A helical minibinder against a Marinomonas MarR family regulator

The starting design was a 67-residue minibinder whose two helices lay against a largely helical target, a MarR family winged helix-turn-helix transcriptional regulator from Marinomonas.

Target sequence: MPSNLDESLHRLIHCYKSQVKRTISDSHLDLHIGHIRALKCIRNIPKCSAQVISQRMNLDKSQVARIIKELLSKGHIEKHPNPDNHRSQLLLLTQSGQSVIDTMITLDSTTSAKMTHGLSEQEIKDFKHYAEIMIRNLCE

Starting design: DDDDGRDPTDAELDRQFNEIADEALKIARAIYDRAERESGGDSKALPRAFLSALFIVYFFLRSFFFS

The two are predicted to dock like this:
């Protein structure tokens, strides 16, 4: 792999990570990336529980319990009894939790638009095609 | 050890991010290397492969944070 590609990829990784962390910090939501990822699990996974989050994020029970406690305290999620399993509780987003997710979606859309600025429609179409092939190969 | 006040959950998530970034790099390198081997006379193949590698890394990183 040519050195200018490798350098560009590493620079992209660094800039993107820094941009995401800065954006969350500047939002004044007092949340970390762990909170954002957990909120997405709760939004996207039916019958989401602490165990589901632990498995999805590959975090241990104490790490997940801390995240859930903080999200409950900030009013972004709520607990409900699980009718299928008396020993677990279902987690659901509140309206404020959904607003956090909507903010993050907006930031993602803005970043995507900036990254693709200056690319032709055909270049974007070609990339989508390649990405779909690779997603199918990794997710099947 | 990491007793300087850094949250152990943040450290684990940074480690997971680096694993995702490493996988994205492997895929991007494979795509570029394939395009280089198969470029023939197409002068646009390598610039397209370079752009695709950058987008792949971006989409994997975005997936970690926003999917």

All structures and changes in binding described here were computed, and none was checked by experiment.

The binder's first helix ran from target L59 past K17 and I13 to the target's N-terminus, mixing nonpolar contacts with salt bridges and hydrogen bonds. Its second helix, rich in leucine and phenylalanine, met a hydrophobic surface that included target L5, L9, Y16 and F127. Each round altered the incumbent, the leading design at that point. Residues below belong to the binder unless assigned to the target.

The first round made F65N, which was predicted to be tolerated. Near the end of the second helix, F65 had rested against target Y16, V20 and I33. Asparagine still met target I33 and hydrogen-bonded to target Y16, perhaps offsetting the lost nonpolar surface, while D14 lost its salt bridge to target K21. The starting design remained the incumbent.

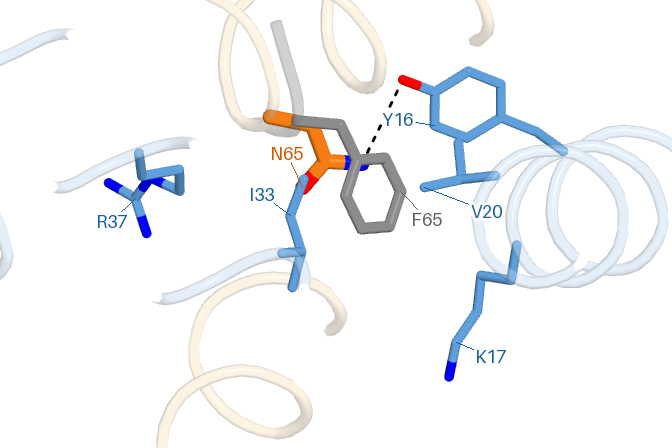
F65N is shown near target Y16, V20 and I33, with the old side chain gray, the new one orange and target residues blue. Only one of the repeated predictions is pictured each time, with dashes for its possible hydrogen bonds; the text counts only contacts that most of the models share.

Round two combined T9V and F65V, and predicted affinity increased greatly. Early in the first helix, T9 had only grazed target L59, Q63 and I67, whereas valine settled against target Q63 and I67. Replacing a hydroxyl with a methyl plausibly suited that partly nonpolar patch. V65 merely brushed target Y16, V20, I36 and R37, and F66 lost side-chain contact with target K40. Neither change was tested alone, so the gain belonged to the pair, which entered the incumbent.

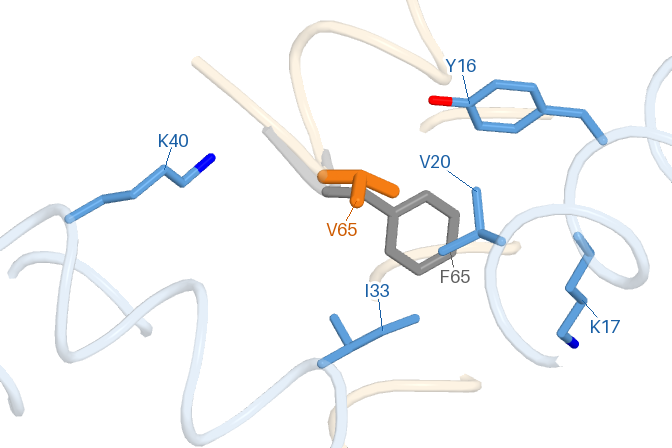
F65V is shown with target Y16, K17, V20, I33 and K40.

Q16M, in round three, was predicted to destabilize the complex severely. From the first helix, Q16 had hydrogen-bonded to the backbone of target M57 and N58. Methionine, which has no amide to offer, made only glancing contact there. E12 also lost touch with target L59, and D14 its salt bridge to target K17. The glutamine probably held this stretch of helix in place, and it was retained.

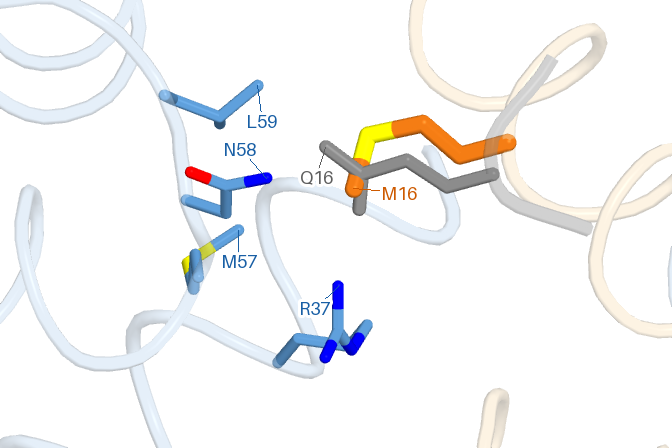
Q16M is shown beside target M57, N58 and L59.

Round four tried R29K, with no appreciable change in predicted affinity. Lysine preserved the salt bridge from the first helix to target D6 but gave up arginine's contact with target M1. Positive charge apparently sufficed, and the incumbent stood.

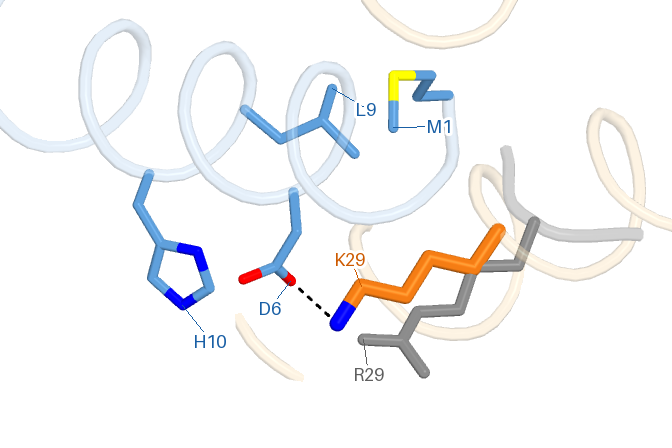
R29K is shown near target M1 and D6.

In round five, L13M was computed to be favorable. In the incumbent, this first-helix leucine had leaned on target G34. Methionine kept that contact and also reached target I33, M57 and L59, probably because a longer, unbranched side chain could follow the shape of the hydrophobic patch. Nearby, D7 gained a hydrogen bond to target H32, and both D7 and V9 came to rest against that histidine. M13 was carried forward.

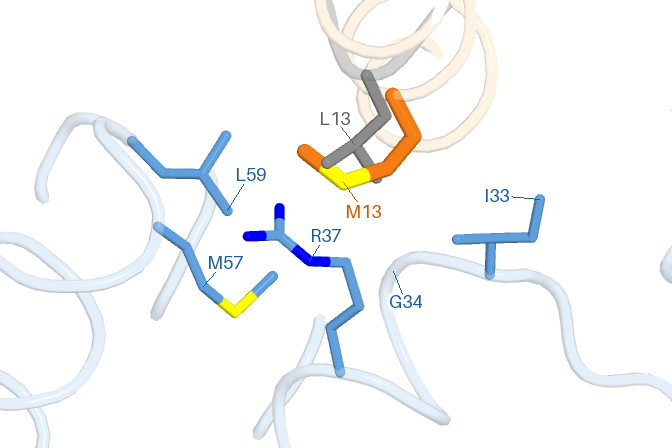
L13M is shown among target I33, G34, M57 and L59.

Round six paired D22A with L25I in the first helix, and the result was predicted to be neutral. Position 22 had no lasting target contact as either residue. Isoleucine covered target L9, H10 and I13 just as leucine had, a reasonable outcome for side chains of equal size and similar hydrophobicity. Neither change was kept.

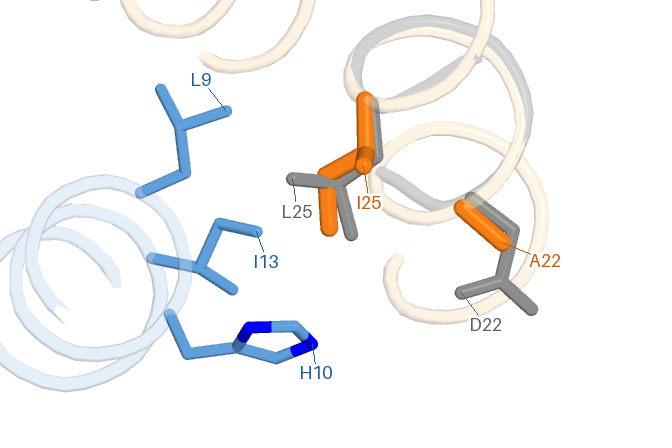
L25I, made with D22A, is shown with target L9, H10 and I13.

S67G followed in round seven and left predicted affinity essentially unchanged. Neither serine nor glycine engaged the target steadily from the binder's C-terminus, so there was little to lose. Serine stayed.

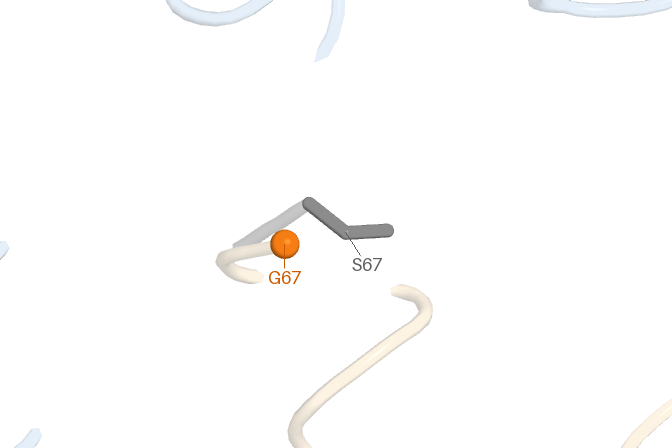
S67G is shown, with no target residue near enough to draw.

For round eight, D10E and D22A together were predicted to be tolerated. The longer acid at position 10, in the first helix, lay against target H32 as aspartate had, and position 22 again made no stable contact. A salt bridge appeared between R48 and target D126 without evident benefit, and the incumbent was unaltered.

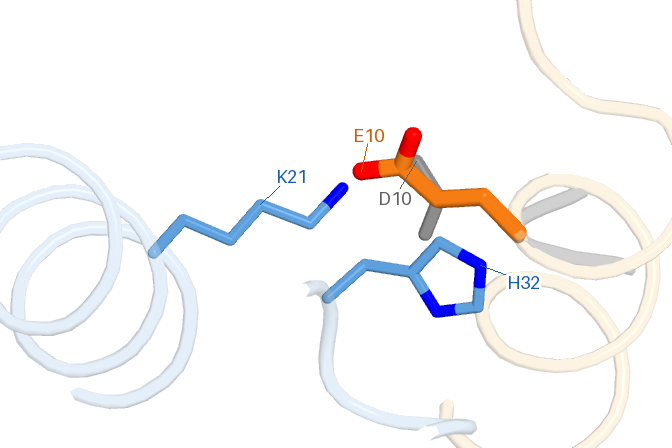
D10E is shown near target K21 and H32.

Round nine joined D10E to S67G, a combination computed to be neither favorable nor unfavorable. Glutamate maintained the contact with target H32, while the terminal glycine found no steady partner. The pair was set aside.

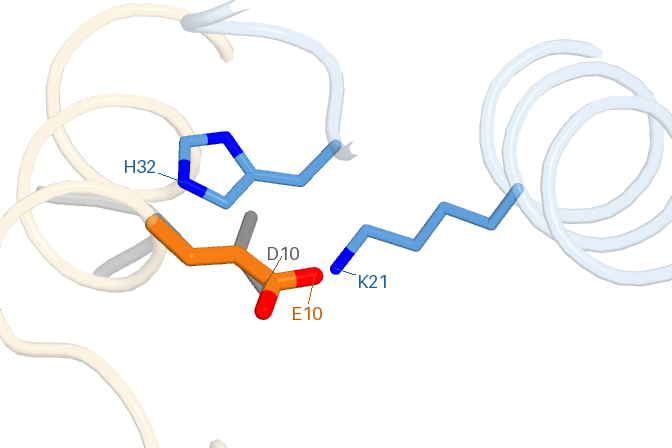
D10E is shown alongside target H32 and K21.

R48K made little difference to predicted affinity in round ten. On the second helix, arginine had lain against target Y130, which the shorter lysine only skimmed. That contact seemed to contribute little, although R48 remained in the incumbent.

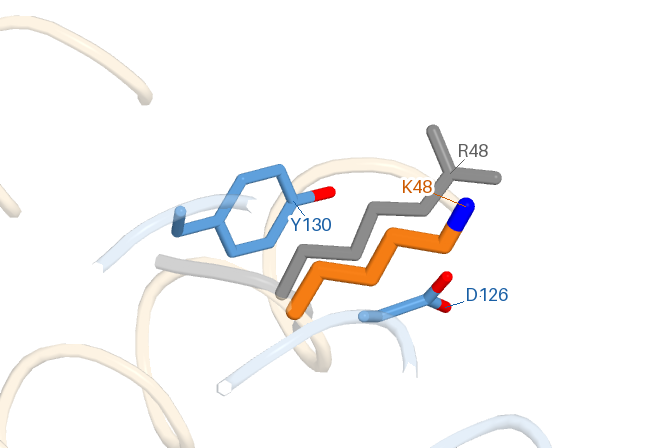
R48K is shown with target D126 and Y130.

Round eleven tested L25I alone, and it was predicted to be tolerated. Contacts with target L9, H10 and I13 persisted, and L51 gained one with target E123. The site evidently accepted a shift in side-chain branching, but the change was not adopted.

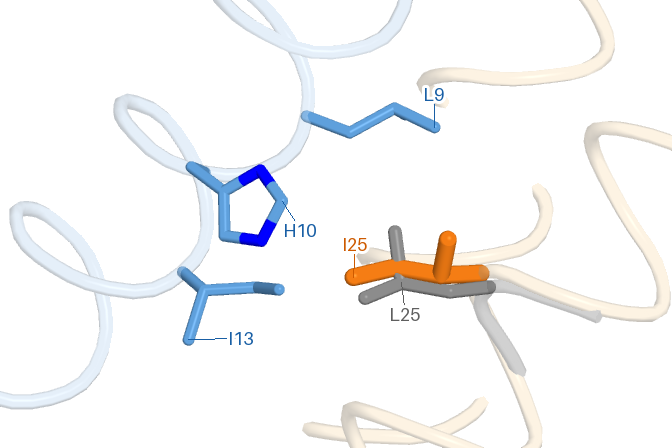
L25I is shown against target L9, H10 and I13.

With D10E alone, in round twelve, predicted affinity held level. Either acid could rest against target H32, suggesting that one extra methylene mattered little there. Aspartate was kept.

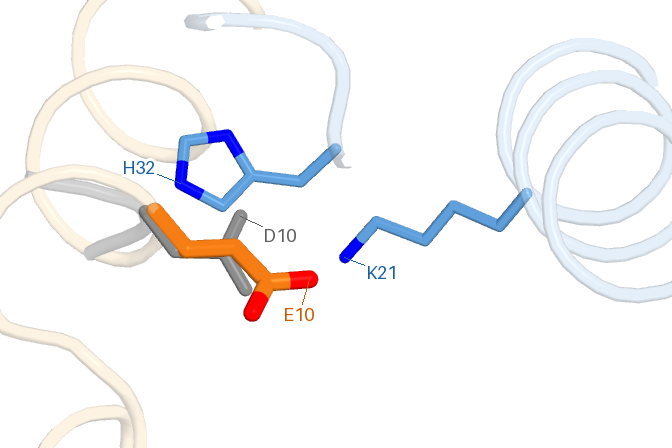
D10E is shown with target H32 and K21.

Round thirteen introduced S43P, which was computed to be neutral. The position lay in the loop between the binder's helices and had no persistent target contact before or after. The loop apparently accommodated proline's restricted backbone, and the incumbent continued unchanged.

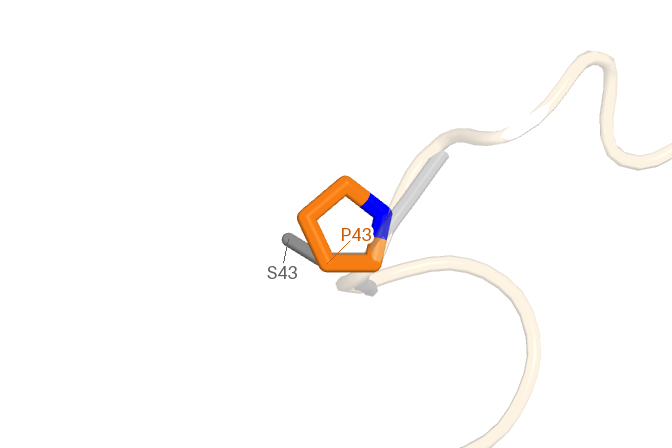
S43P is shown, with no target residue within drawing range.

D3N and S67G, in round fourteen, were jointly predicted to be tolerated. Position 3, in the N-terminal tail, formed no regular target contact with or without its charge. G67 came lightly against target K40, and R48 gained a hydrogen bond to target Y130, with no clear return. Both changes were dropped.

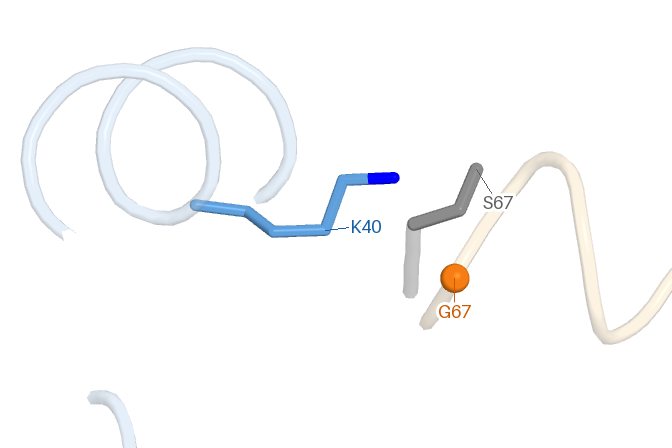
S67G is shown near target K40.

Round fifteen combined A28Q and F55W, which were predicted to be highly damaging. A28, in the first helix, had just reached target L9, while F55, in the second, had nestled among target M115, T116, L119 and F127. The variant could not be placed reliably on the target, so its contacts were unknown. Both replacements were larger and may have crowded hydrophobic sites, but neither could be blamed individually. The incumbent was retained.

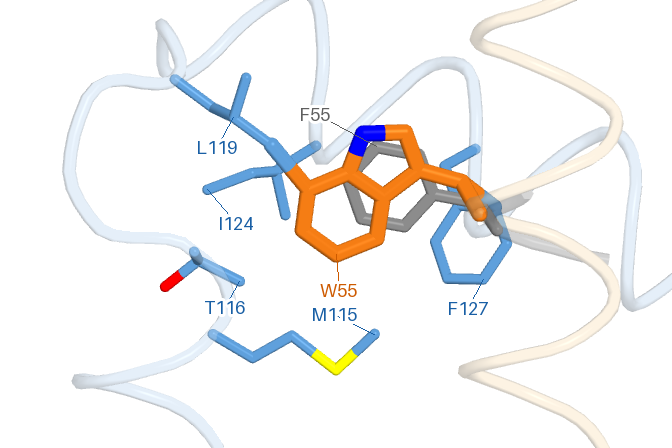
F55W is shown with target M115, T116, L119, I124 and F127.

When round sixteen made F50L, predicted affinity decreased. The phenylalanine on the second helix had spanned target N4, L5 and S8, whereas leucine kept only a faint contact with target L5. Hydrophobicity alone seemed insufficient without the reach and broad face of the ring, and F50 stayed.

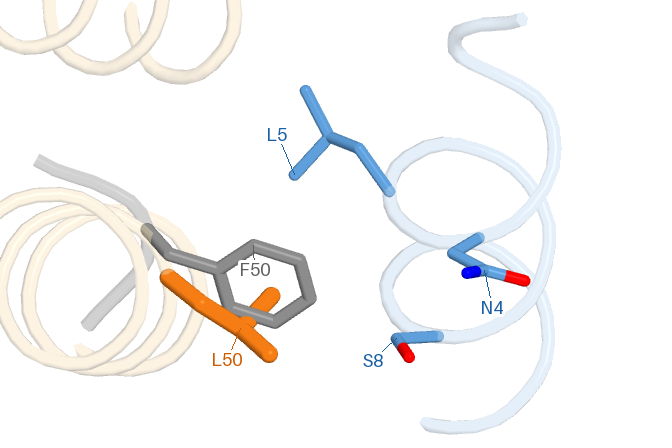
F50L is shown beside target N4, L5 and S8.

L51I, in round seventeen, had no notable effect on the complex's predicted stability. Leucine had contacted target F127 from the second helix, while isoleucine only grazed target E123. Elsewhere, R6 was no longer close to the like-charged target K21, which might have compensated, though the contacts did not settle the matter. Leucine was kept.

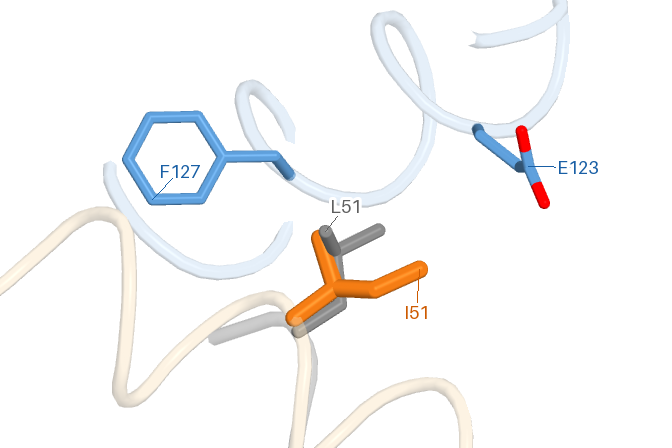
L51I is shown with target E123 and F127.

Round eighteen tried L25W, and it was predicted to be tolerated. Tryptophan retained the contacts with target L9, H10 and I13 and extended to target D6. R29 gained contacts with target P2 and L5, including a hydrogen bond to the proline's backbone, but L54 lost touch with target L9. The site appeared to have room for extra bulk without rewarding it, and the incumbent stood.

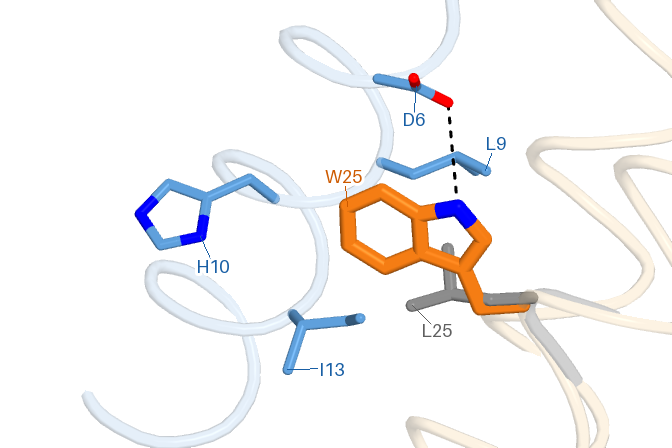
L25W is shown with target D6, L9, H10 and I13.

The best design overall was the incumbent from round five, carrying T9V, L13M and F65V. Its predicted affinity was much greater than that of the start, and its interface was modelled with confidence.

Final design: DDDDGRDPVDAEMDRQFNEIADEALKIARAIYDRAERESGGDSKALPRAFLSALFIVYFFLRSFVFS

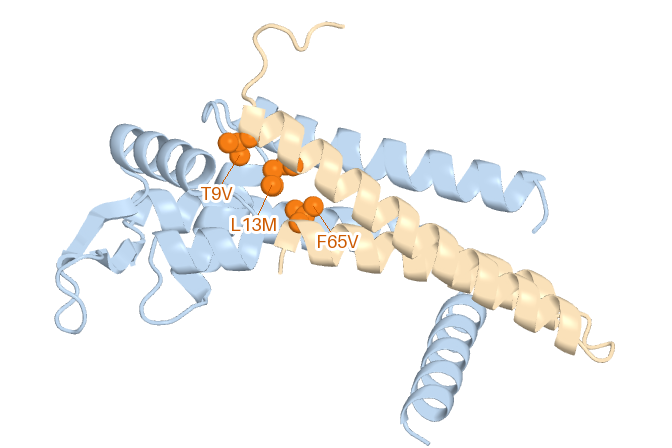
The whole final complex is shown with the target pale blue, the binder pale orange and side chains that differ from the start as orange spheres.

On the first helix, the predictions favored a long, flexible hydrophobic residue at position 13 to meet target I33, M57 and L59, and glutamine at 16 to hydrogen-bond to the backbone of target M57 and N58. Valine at 9, against target Q63 and I67, was favored in combination with valine at 65, where a large ring was dispensable. On the second helix, they favored phenylalanine at 50 across target N4, L5 and S8. Modelled contacts also placed F55, L54, V57, Y58 and L61 on the target's hydrophobic surface, with salt bridges from D14 to target K17 and K21 and from R62 to target D108, although none of these positions was varied alone.

The predictions allowed either positive residue at 29 and 48, either acid at 10, and hydrophobic residues of different sizes at 25, while the tested changes in the tails and connecting loop offered nothing. They argued against trading the amide at 16 for a nonpolar group, shrinking the ring at 50, or enlarging positions 28 and 55 together.